Target, the ApaG protein from Bdellovibrionota: MNNLDFTYTEISSQVRVEVLPTFQIDRSDEENDYYFFSYEVSITNLGEYQCQLLNRYWTIKDGTGQVHNVRGKGVVGQQPKMAPGEEFSYTSSCPLETPTGNMRGKFEMVDHKGDKFWVTVPVFFLRRPETFH

Starting minibinder, 91 residues: MKSKLSKVEIYSLVEDVVAEKLSDKLSPAQIKEASDYVTDLLRINGVMKGGSDKPLFVPASAEDAERQQRLYDYLKKNGVPDEVVRRLAAQ

A model of the two together, with the target as the first chain:
């Protein structure tokens, strides 16, 4: 049972974004302040026309309040096209220096006419589960 | 010491490099796995720790060399071409 996992959801520009973050203890090294989180993203085109994801933009805030901005082409090597009603899902990762933090961001999209628009990614929280020792 | 990239900034750059070189050969899930491992390799070899001017993938000890070799073998097992692995090891 995974009581600390829950989906963050936002709809913008007729696109739904859902995020499910998970702490990855097997990829972490807590003794050296390496806290490895994965996050599954689902993107659903709720609009009437095809759209395509072009670029990702993330703002990451760690537990000390330090902010990092990252940008990149596509997601996991993909710039998916989504027909009306179609969903694209992927998983990526976020290593932090602290056991807590958050991410937010946006995707740069292009519509069927070639016009660019933004899709908001909801703020989602990255948290190492507390121990029961 | 010059400013260093944060862990998440390094991860994002690694994802971009893996994707640029391998997206026609690897699935999205394999790109994520490769990116996770390359980022961990960079961390183990001191890129994220700072304080070392040694080549990125030169092991500091026999134990580090064994750990590094296992990571290289995992990358190969998961479809990362040898040229990518060698480039990371040489830098």
């Amino acid at each position: 049972m995974n009581n600390l996992d829950f989906t963050y959801t936002e709809i913008s520009s007729q696109v739904r974004v859902e995020v499910l973050p998970t702490f990855q203890i097997d990829r972490s090294d807590e003794e050296n302040d390496y806290y490895f989180f994965s996050y599954e993203v689902s993107i659903t085109n709720l609009g009437e026309y095809q759209c395509q994801l072009l670029n990702r933009y993330w703002t990451i805030k760690d537990g000390t309040g330090q902010v990092h901005n990252v940008r990149g082409k596509g997601v996991v090597g993909q710039q998916p096209k989504m027909a009306p009603g179609e969903e694209f899902s992927y998983t990526s990762s976020c290593p932090l220096e602290t056991p807590t933090g958050n991410m937010r961001g946006k995707f740069e999209m292009v519509d069927h006419k070639g016009d660019k628009f933004w899709v908001t990614v909801p703020v989602f929280f990255l948290r190492r589960p507390e121990t029961f020792h | 010491m010059k400013s260093k990239l944060s862990k998440v900034e390094i991860y994002s750059l690694v994802e971009d490099v893996v994707a640029e070189k391998l997206s026609d050969k690897l699935s999205p899930a394999q790109i994520k796995e490769a990116s996770d491992y390359v980022t961990d390799l960079l961390r183990i070899n001191g890129v994220m720790k700072g304080g070392s001017d040694k080549p990125l993938f030169v092991p500091a000890s026999a134990e580090d060399a064994e750990r590094q070799q296992r990571l290289y073998d995992y990358l190969k097992k998961n479809g990362v071409p040898d040229e990518v692995v060698r480039r990371l090891a040489a830098q």

The site lay on the target's strands and neighbouring loops. The binder's first helix met a largely nonpolar patch of target Ile60, His68, Val70, Cys94 and Pro95, with Arg56 nearby. Its second helix ran from target Val76 past Ser93 to Arg27, Tyr34 and Phe36. All structures and rankings here were predictions, with no measured affinities behind them. Substitutions were always made in the binder, and each variant was compared with the baseline, the best design up to that point.

## Variant 1

Lys7 to Arg with Arg43 to Met ranked far worse than the starting design. Lys7, in the first helix, had formed a salt bridge with target Glu97, and Arg43, in the second, with target Asp29. Methionine cannot pair charges, but no reliable complex was predicted, so the cause stayed unclear.

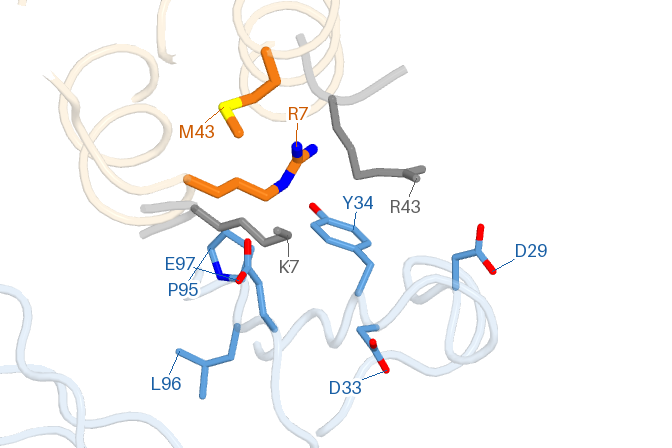
Lys7 to Arg and Arg43 to Met near target Asp29, Tyr34 and Glu97, with old side chains gray, new ones orange and target residues blue. Only one of the repeated predictions is pictured each time, with dashes for its possible hydrogen bonds; the text goes by what most predictions agree on, which may be fewer bonds.

## Variant 2

Lys7 to Pro, Glu15 to Gln, Ile44 to Lys and Phe57 to Val together ranked better and became the baseline. Pro7 still lay against target Pro95 and Glu97, and Gln15 kept hydrogen bonds to target Ser92 and the Val76 backbone. Both gave up salt bridges, to target Glu97 and Arg56 respectively, so those pairs appeared dispensable. Positions 44 and 57 made no lasting contact, and the gain had no obvious source.

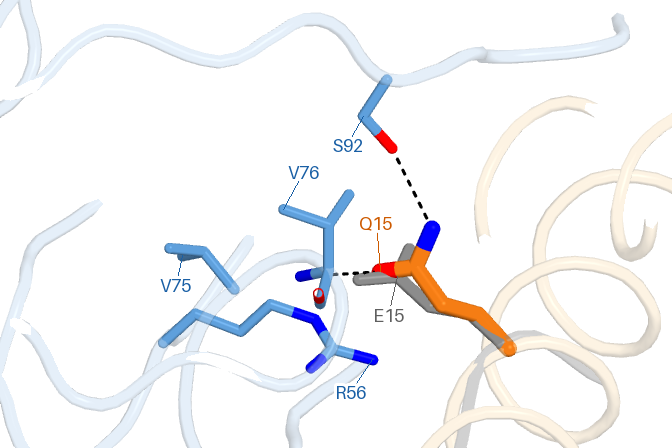
Glu15 to Gln beside target Arg56, Val76 and Ser92.

## Variant 3

With Tyr11 to Trp, Ser12 to Gly, Ala19 to Glu and Ile31 to Val, the design ranked far worse. Trp11 still covered target Ser93 and Pro95, Glu19 gained a salt bridge to target Arg56, and Val31 stayed on target Val76. Gly12, however, lost serine's hydrogen bond to that arginine and only grazed target Val70. Glycine also destabilizes helices, making it a plausible culprit.

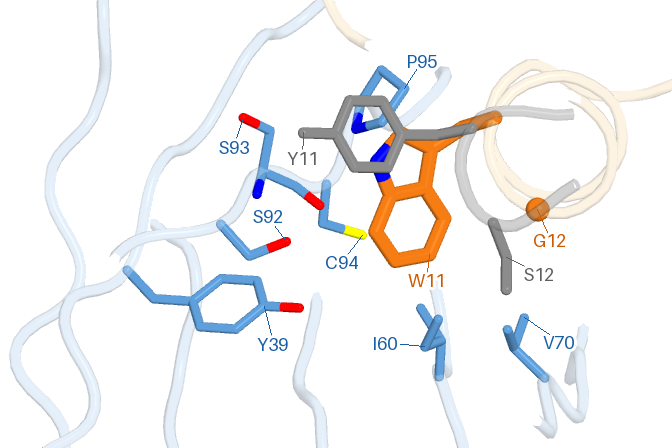
Tyr11 to Trp and Ser12 to Gly near target Val70, Ser93 and Pro95.

## Variant 4

Tyr11 to Glu plus Ile31 to Val ranked worse. Glu11 still touched target Ser93 and Pro95 but lost the hydrogen bond to the serine, while Val31 kept its contact with target Val76. A carboxylate probably suited the proline's nonpolar ring less well than an aromatic face did.

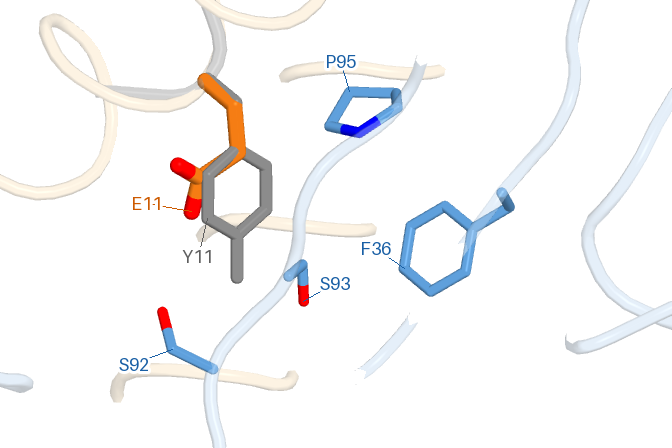
Tyr11 to Glu beside target Phe36, Ser93 and Pro95.

## Variant 5

The combination of Ile10 to Thr, Val18 to Ile, Lys49 to Pro and Pro81 to Leu ranked better and was carried forward. Only loop position 49 steadily touched the target, resting on its Glu97 both before and after. Binder Gln15 even lost its hydrogen bond to target Val76, so the contacts did not explain the improvement.

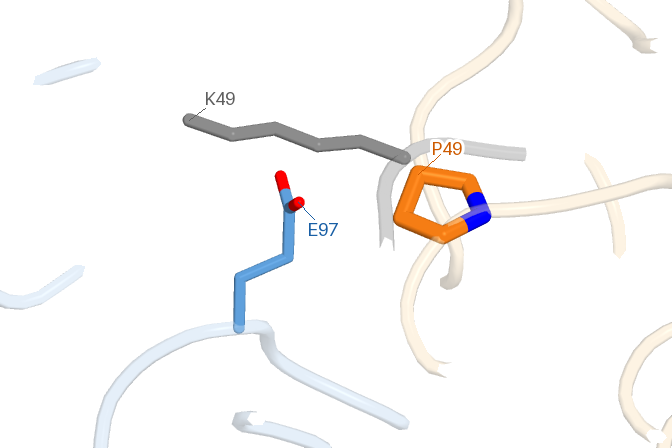
Lys49 to Pro next to target Glu97.

## Variant 6

Glu9 to Asp, Gln15 to Met, Asp36 to Ser and Leu56 to Arg ranked far worse, leaving no trustworthy model of the complex. Binder Glu9 had touched target His68, while Gln15 and Asp36 had hydrogen-bonded to target Ser92 and Ser93 respectively. Methionine lacks glutamine's amide and serine has less reach than aspartate, so both bonds may have been at risk.

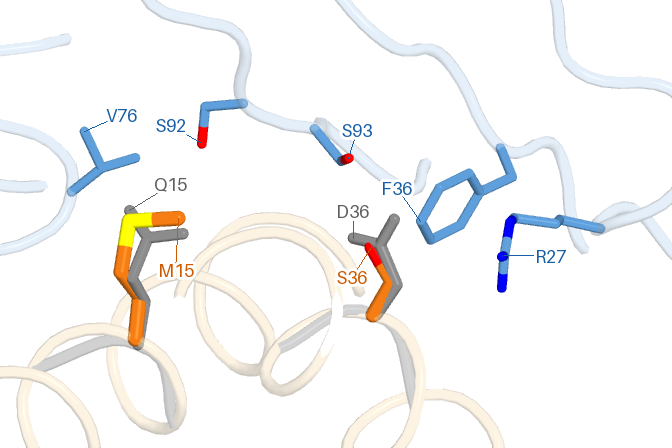
Asp36 to Ser and Gln15 to Met, laid onto the earlier pose, near target Arg27, Val76, Ser92 and Ser93.

## Variant 7

Pairing Ser12 to Tyr with Asp53 to Lys gave a design that ranked better and took over as the baseline. Ser12 had reached only target Arg56 and Val70. The tyrosine packed against both, added target Trp58, and hydrogen-bonded to target Tyr39, Ser92 and the Ser93 backbone. A ring tipped with a hydroxyl fitted this mix of nonpolar and polar groups. Lys53 made no steady contact, so Tyr12 was the likelier contributor, though it was not tested alone.

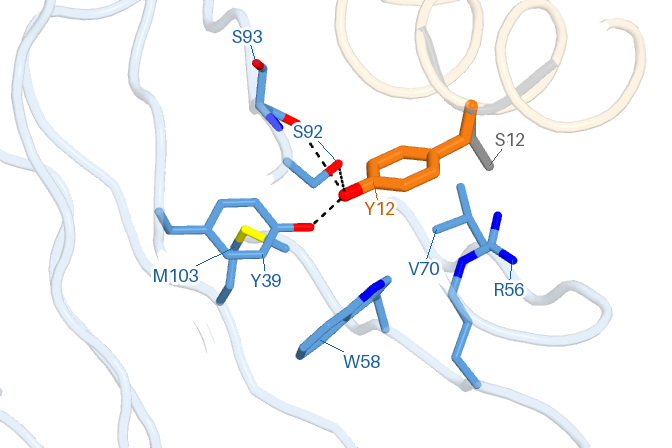
Ser12 to Tyr among target Tyr39, Arg56, Trp58, Val70, Ser92 and Ser93.

## Variant 8

Glu9 to Gln and Met48 to Trp ranked worse. Gln9 preserved the contact with target His68, but Trp48 lost methionine's packing on target Tyr34, and neighbouring Pro49 left target Glu97. The bulky ring may have displaced this binder loop. New salt bridges elsewhere did not compensate.

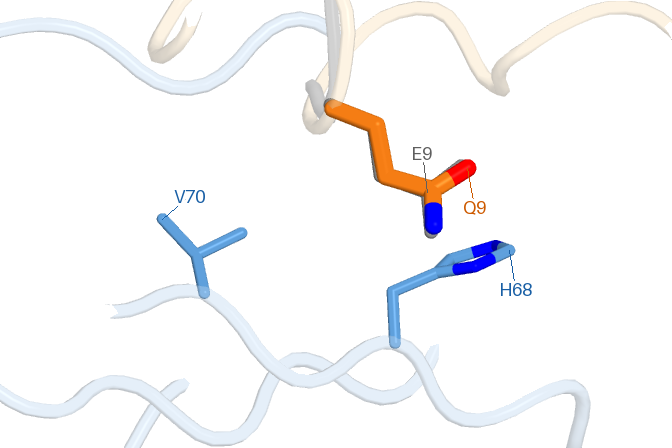
Glu9 to Gln beside target His68 and Val70.

## Variant 9

The design carrying Ser23 to Ile, Asp36 to Asn, Arg43 to Ala and Leu56 to Ile ranked far worse. Neutral Asn36 kept the hydrogen bond to target Ser93 but lost the salt bridge with target Arg27. In the baseline, loop residue Leu56 had settled against target Arg27, Ser28, Asp29 and Tyr34, whereas isoleucine only brushed the arginine. Positions 23 and 43 kept their partners, pointing tentatively to the other two changes.

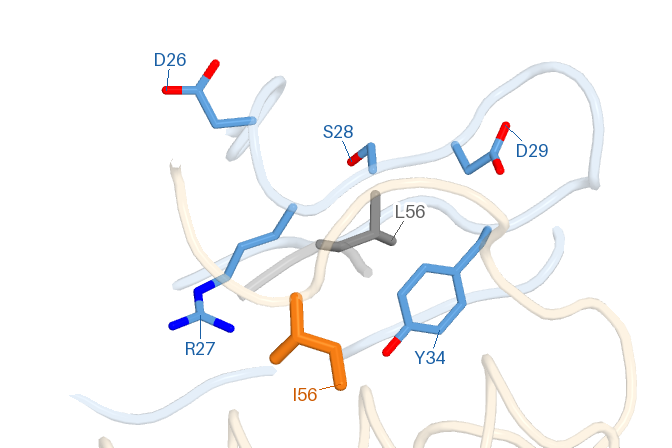
Leu56 to Ile near target Arg27, Ser28, Asp29 and Tyr34.

## Variant 10

Glu9 to Tyr, Leu26 to Met, Asp36 to Tyr and Leu56 to Gln ranked worse as a set. Tyr36 lay against target Arg27 and Phe36 but reproduced neither aspartate's salt bridge nor its hydrogen bond, suggesting that packing was a poor exchange. Tyr9 and Gln56 also lost their contacts, and position 26 had none to lose.

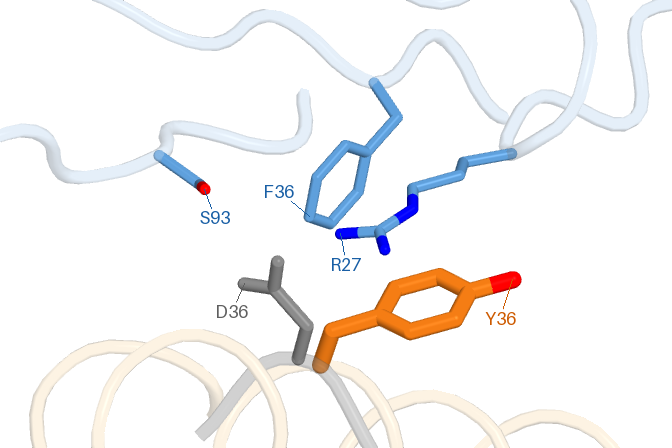
Asp36 to Tyr beside target Arg27, Phe36 and Ser93.

## Variant 11

Asp36 to Leu, Thr39 to Phe, Leu56 to Asp and Val57 to Arg ranked far worse. Phe39 gained packing on target Pro95, but nonpolar Leu36 could not bond to target Arg27 or Ser93. The newly charged positions 56 and 57 both came away from that arginine, so the binder's hold on this target loop appeared much reduced.

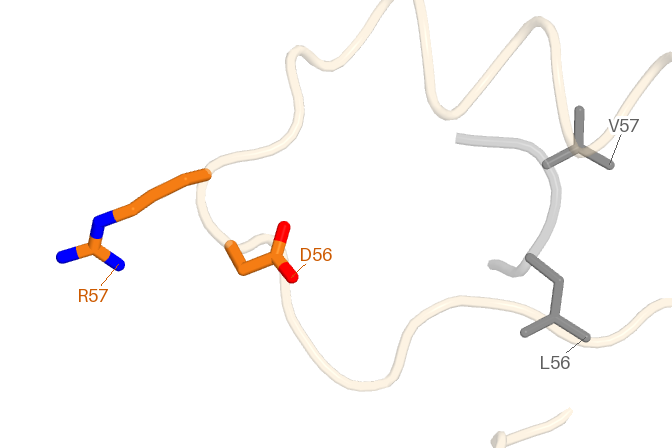
Leu56 to Asp and Val57 to Arg, with the old binder laid onto the new pose and no target residue close enough to draw.

## Variant 12

Changing Ser6 to Tyr and Gly50 to Leu produced a design that ranked worse. Tyr6, just before the first helix, extended serine's contact with target His68 to Gln66 and Glu97, while Leu50 lost glycine's faint contacts. Binder Tyr12 lost its packing on target Arg56 and its bond to target Ser92, so contacts gained at the edge may have come at the centre's expense.

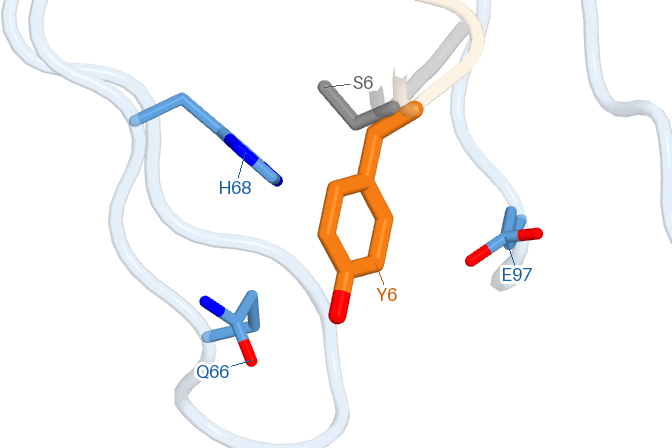
Ser6 to Tyr near target Gln66, His68 and Glu97.

## Variant 13

Tyr11 to Trp, Pro49 to Ser, Lys53 to Ile and Leu56 to Ser ranked about the same, and the baseline stayed. Trp11 lost the hydrogen bond to target Ser93 but spread onto target Phe36 and Ser92. Ser49 and Ser56 lost their contacts, and Ile53 made none. The larger ring may have offset these losses; in any case, Leu56 was not indispensable.

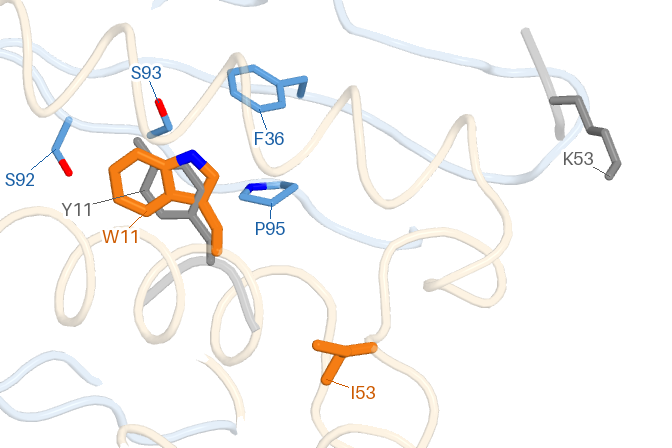
Tyr11 to Trp and Lys53 to Ile, with target Phe36, Ser92, Ser93 and Pro95.

## Variant 14

Tyr12 to Lys, Ser23 to Thr, Arg43 to Asn and Leu56 to Asn ranked far worse, and no dependable pose emerged. All four original residues had touched the target, Tyr12 most extensively. Lysine would remove its ring and bring a positive charge near target Arg56, a possible but unconfirmed explanation.

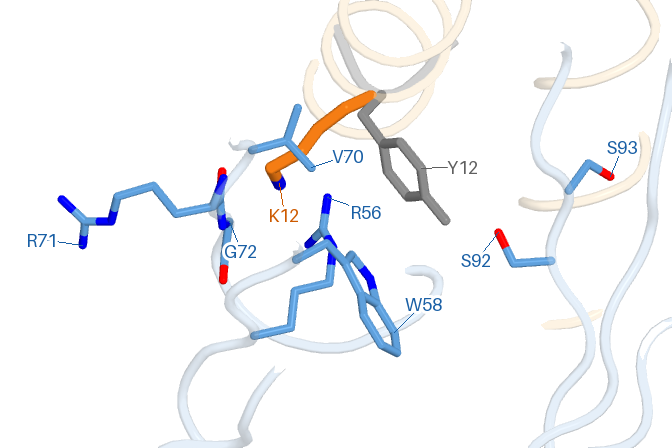
Tyr12 to Lys, laid onto the earlier pose, near target Arg56, Trp58, Val70 and Ser92.

## Variant 15

Together, Ala19 to Leu and Leu56 to Tyr ranked worse. Leu19 reached target Val76, but Tyr56 lost leucine's contacts around target Arg27. Binder Tyr12 also slipped off target Arg56, Trp58 and Ser92, which may have outweighed the added packing.

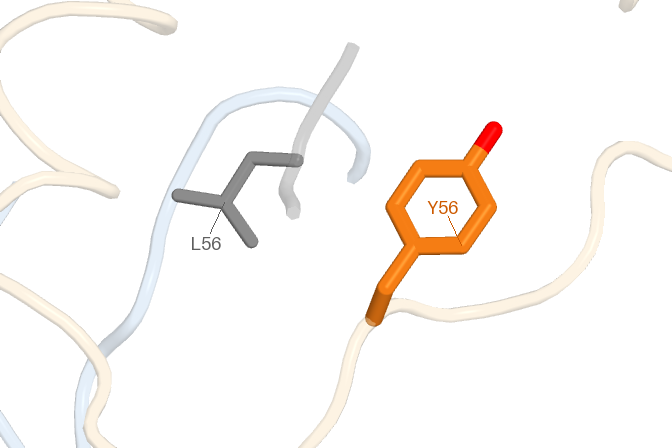
Leu56 to Tyr, with the old binder laid onto the new pose and no target residue near enough to draw.

## Variant 16

Ser6 to Pro, Tyr11 to Gln, Tyr12 to Phe and Leu56 to Gln ranked far worse. Phe12 packed on target Trp58, Ile60 and Val70 but made none of tyrosine's hydrogen bonds. Gln11 lost its predecessor's bond to target Ser93 and Gln56 lost contact, while Pro6 stayed on target His68. The missing hydroxyls probably mattered, although neither was tested separately.

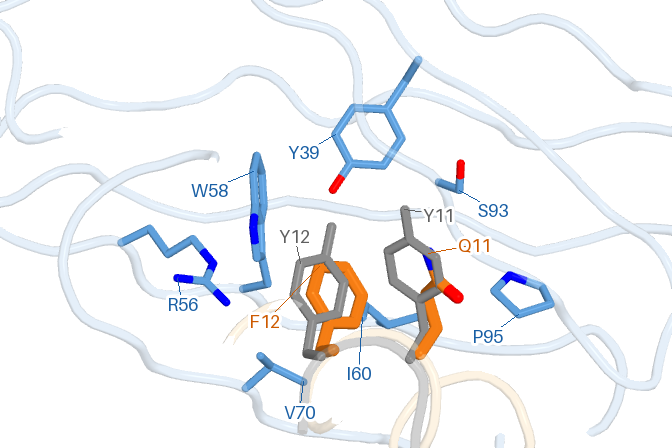
Tyr12 to Phe and Tyr11 to Gln near target Tyr39, Trp58, Ile60, Val70 and Ser93.

## Final design and target preferences

Variant 7, which also carried the substitutions of variants 2 and 5, was the best overall. It ranked far better than the start and had a confidently predicted interface.

Final sequence: MKSKLSPVETYYLVQDVIAEKLSDKLSPAQIKEASDYVTDLLRKNGVMPGGSKKPLVVPASAEDAERQQRLYDYLKKNGVLDEVVRRLAAQ

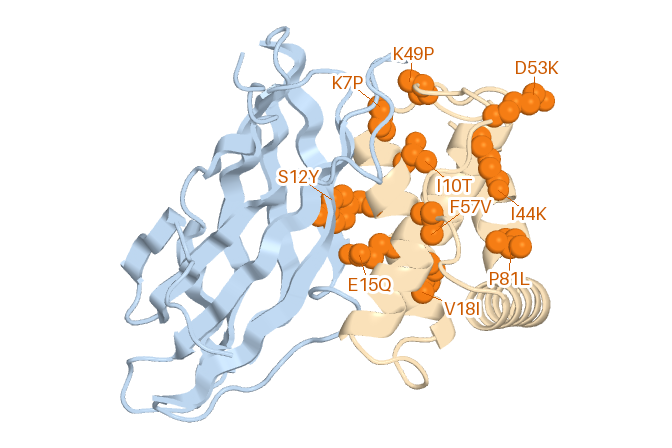
The final complex, with the target pale blue, the binder pale orange and side chains that differ from the start as orange spheres.

The predictions favored a first helix with tyrosine at position 12, its ring against target Arg56, Trp58 and Val70 and its hydroxyl available for hydrogen bonding. Beside it, they favored an aromatic residue at 11 over target Pro95, and retained a small nonpolar valine at 8 against target Ile60 and Cys94 and a polar glutamine at 15 by target Ser92. On the second helix, they favored aspartate at 36, linking target Arg27 and Ser93. Leucine at loop position 56 added packing but seemed less critical.

Because substitutions always came in groups, these preferences were inferences. The predictions argued against glycine, lysine or phenylalanine at binder position 12, glutamate or glutamine at 11, removing the charge at 36, and bulky additions at the edges that came with a loss of Tyr12's contacts.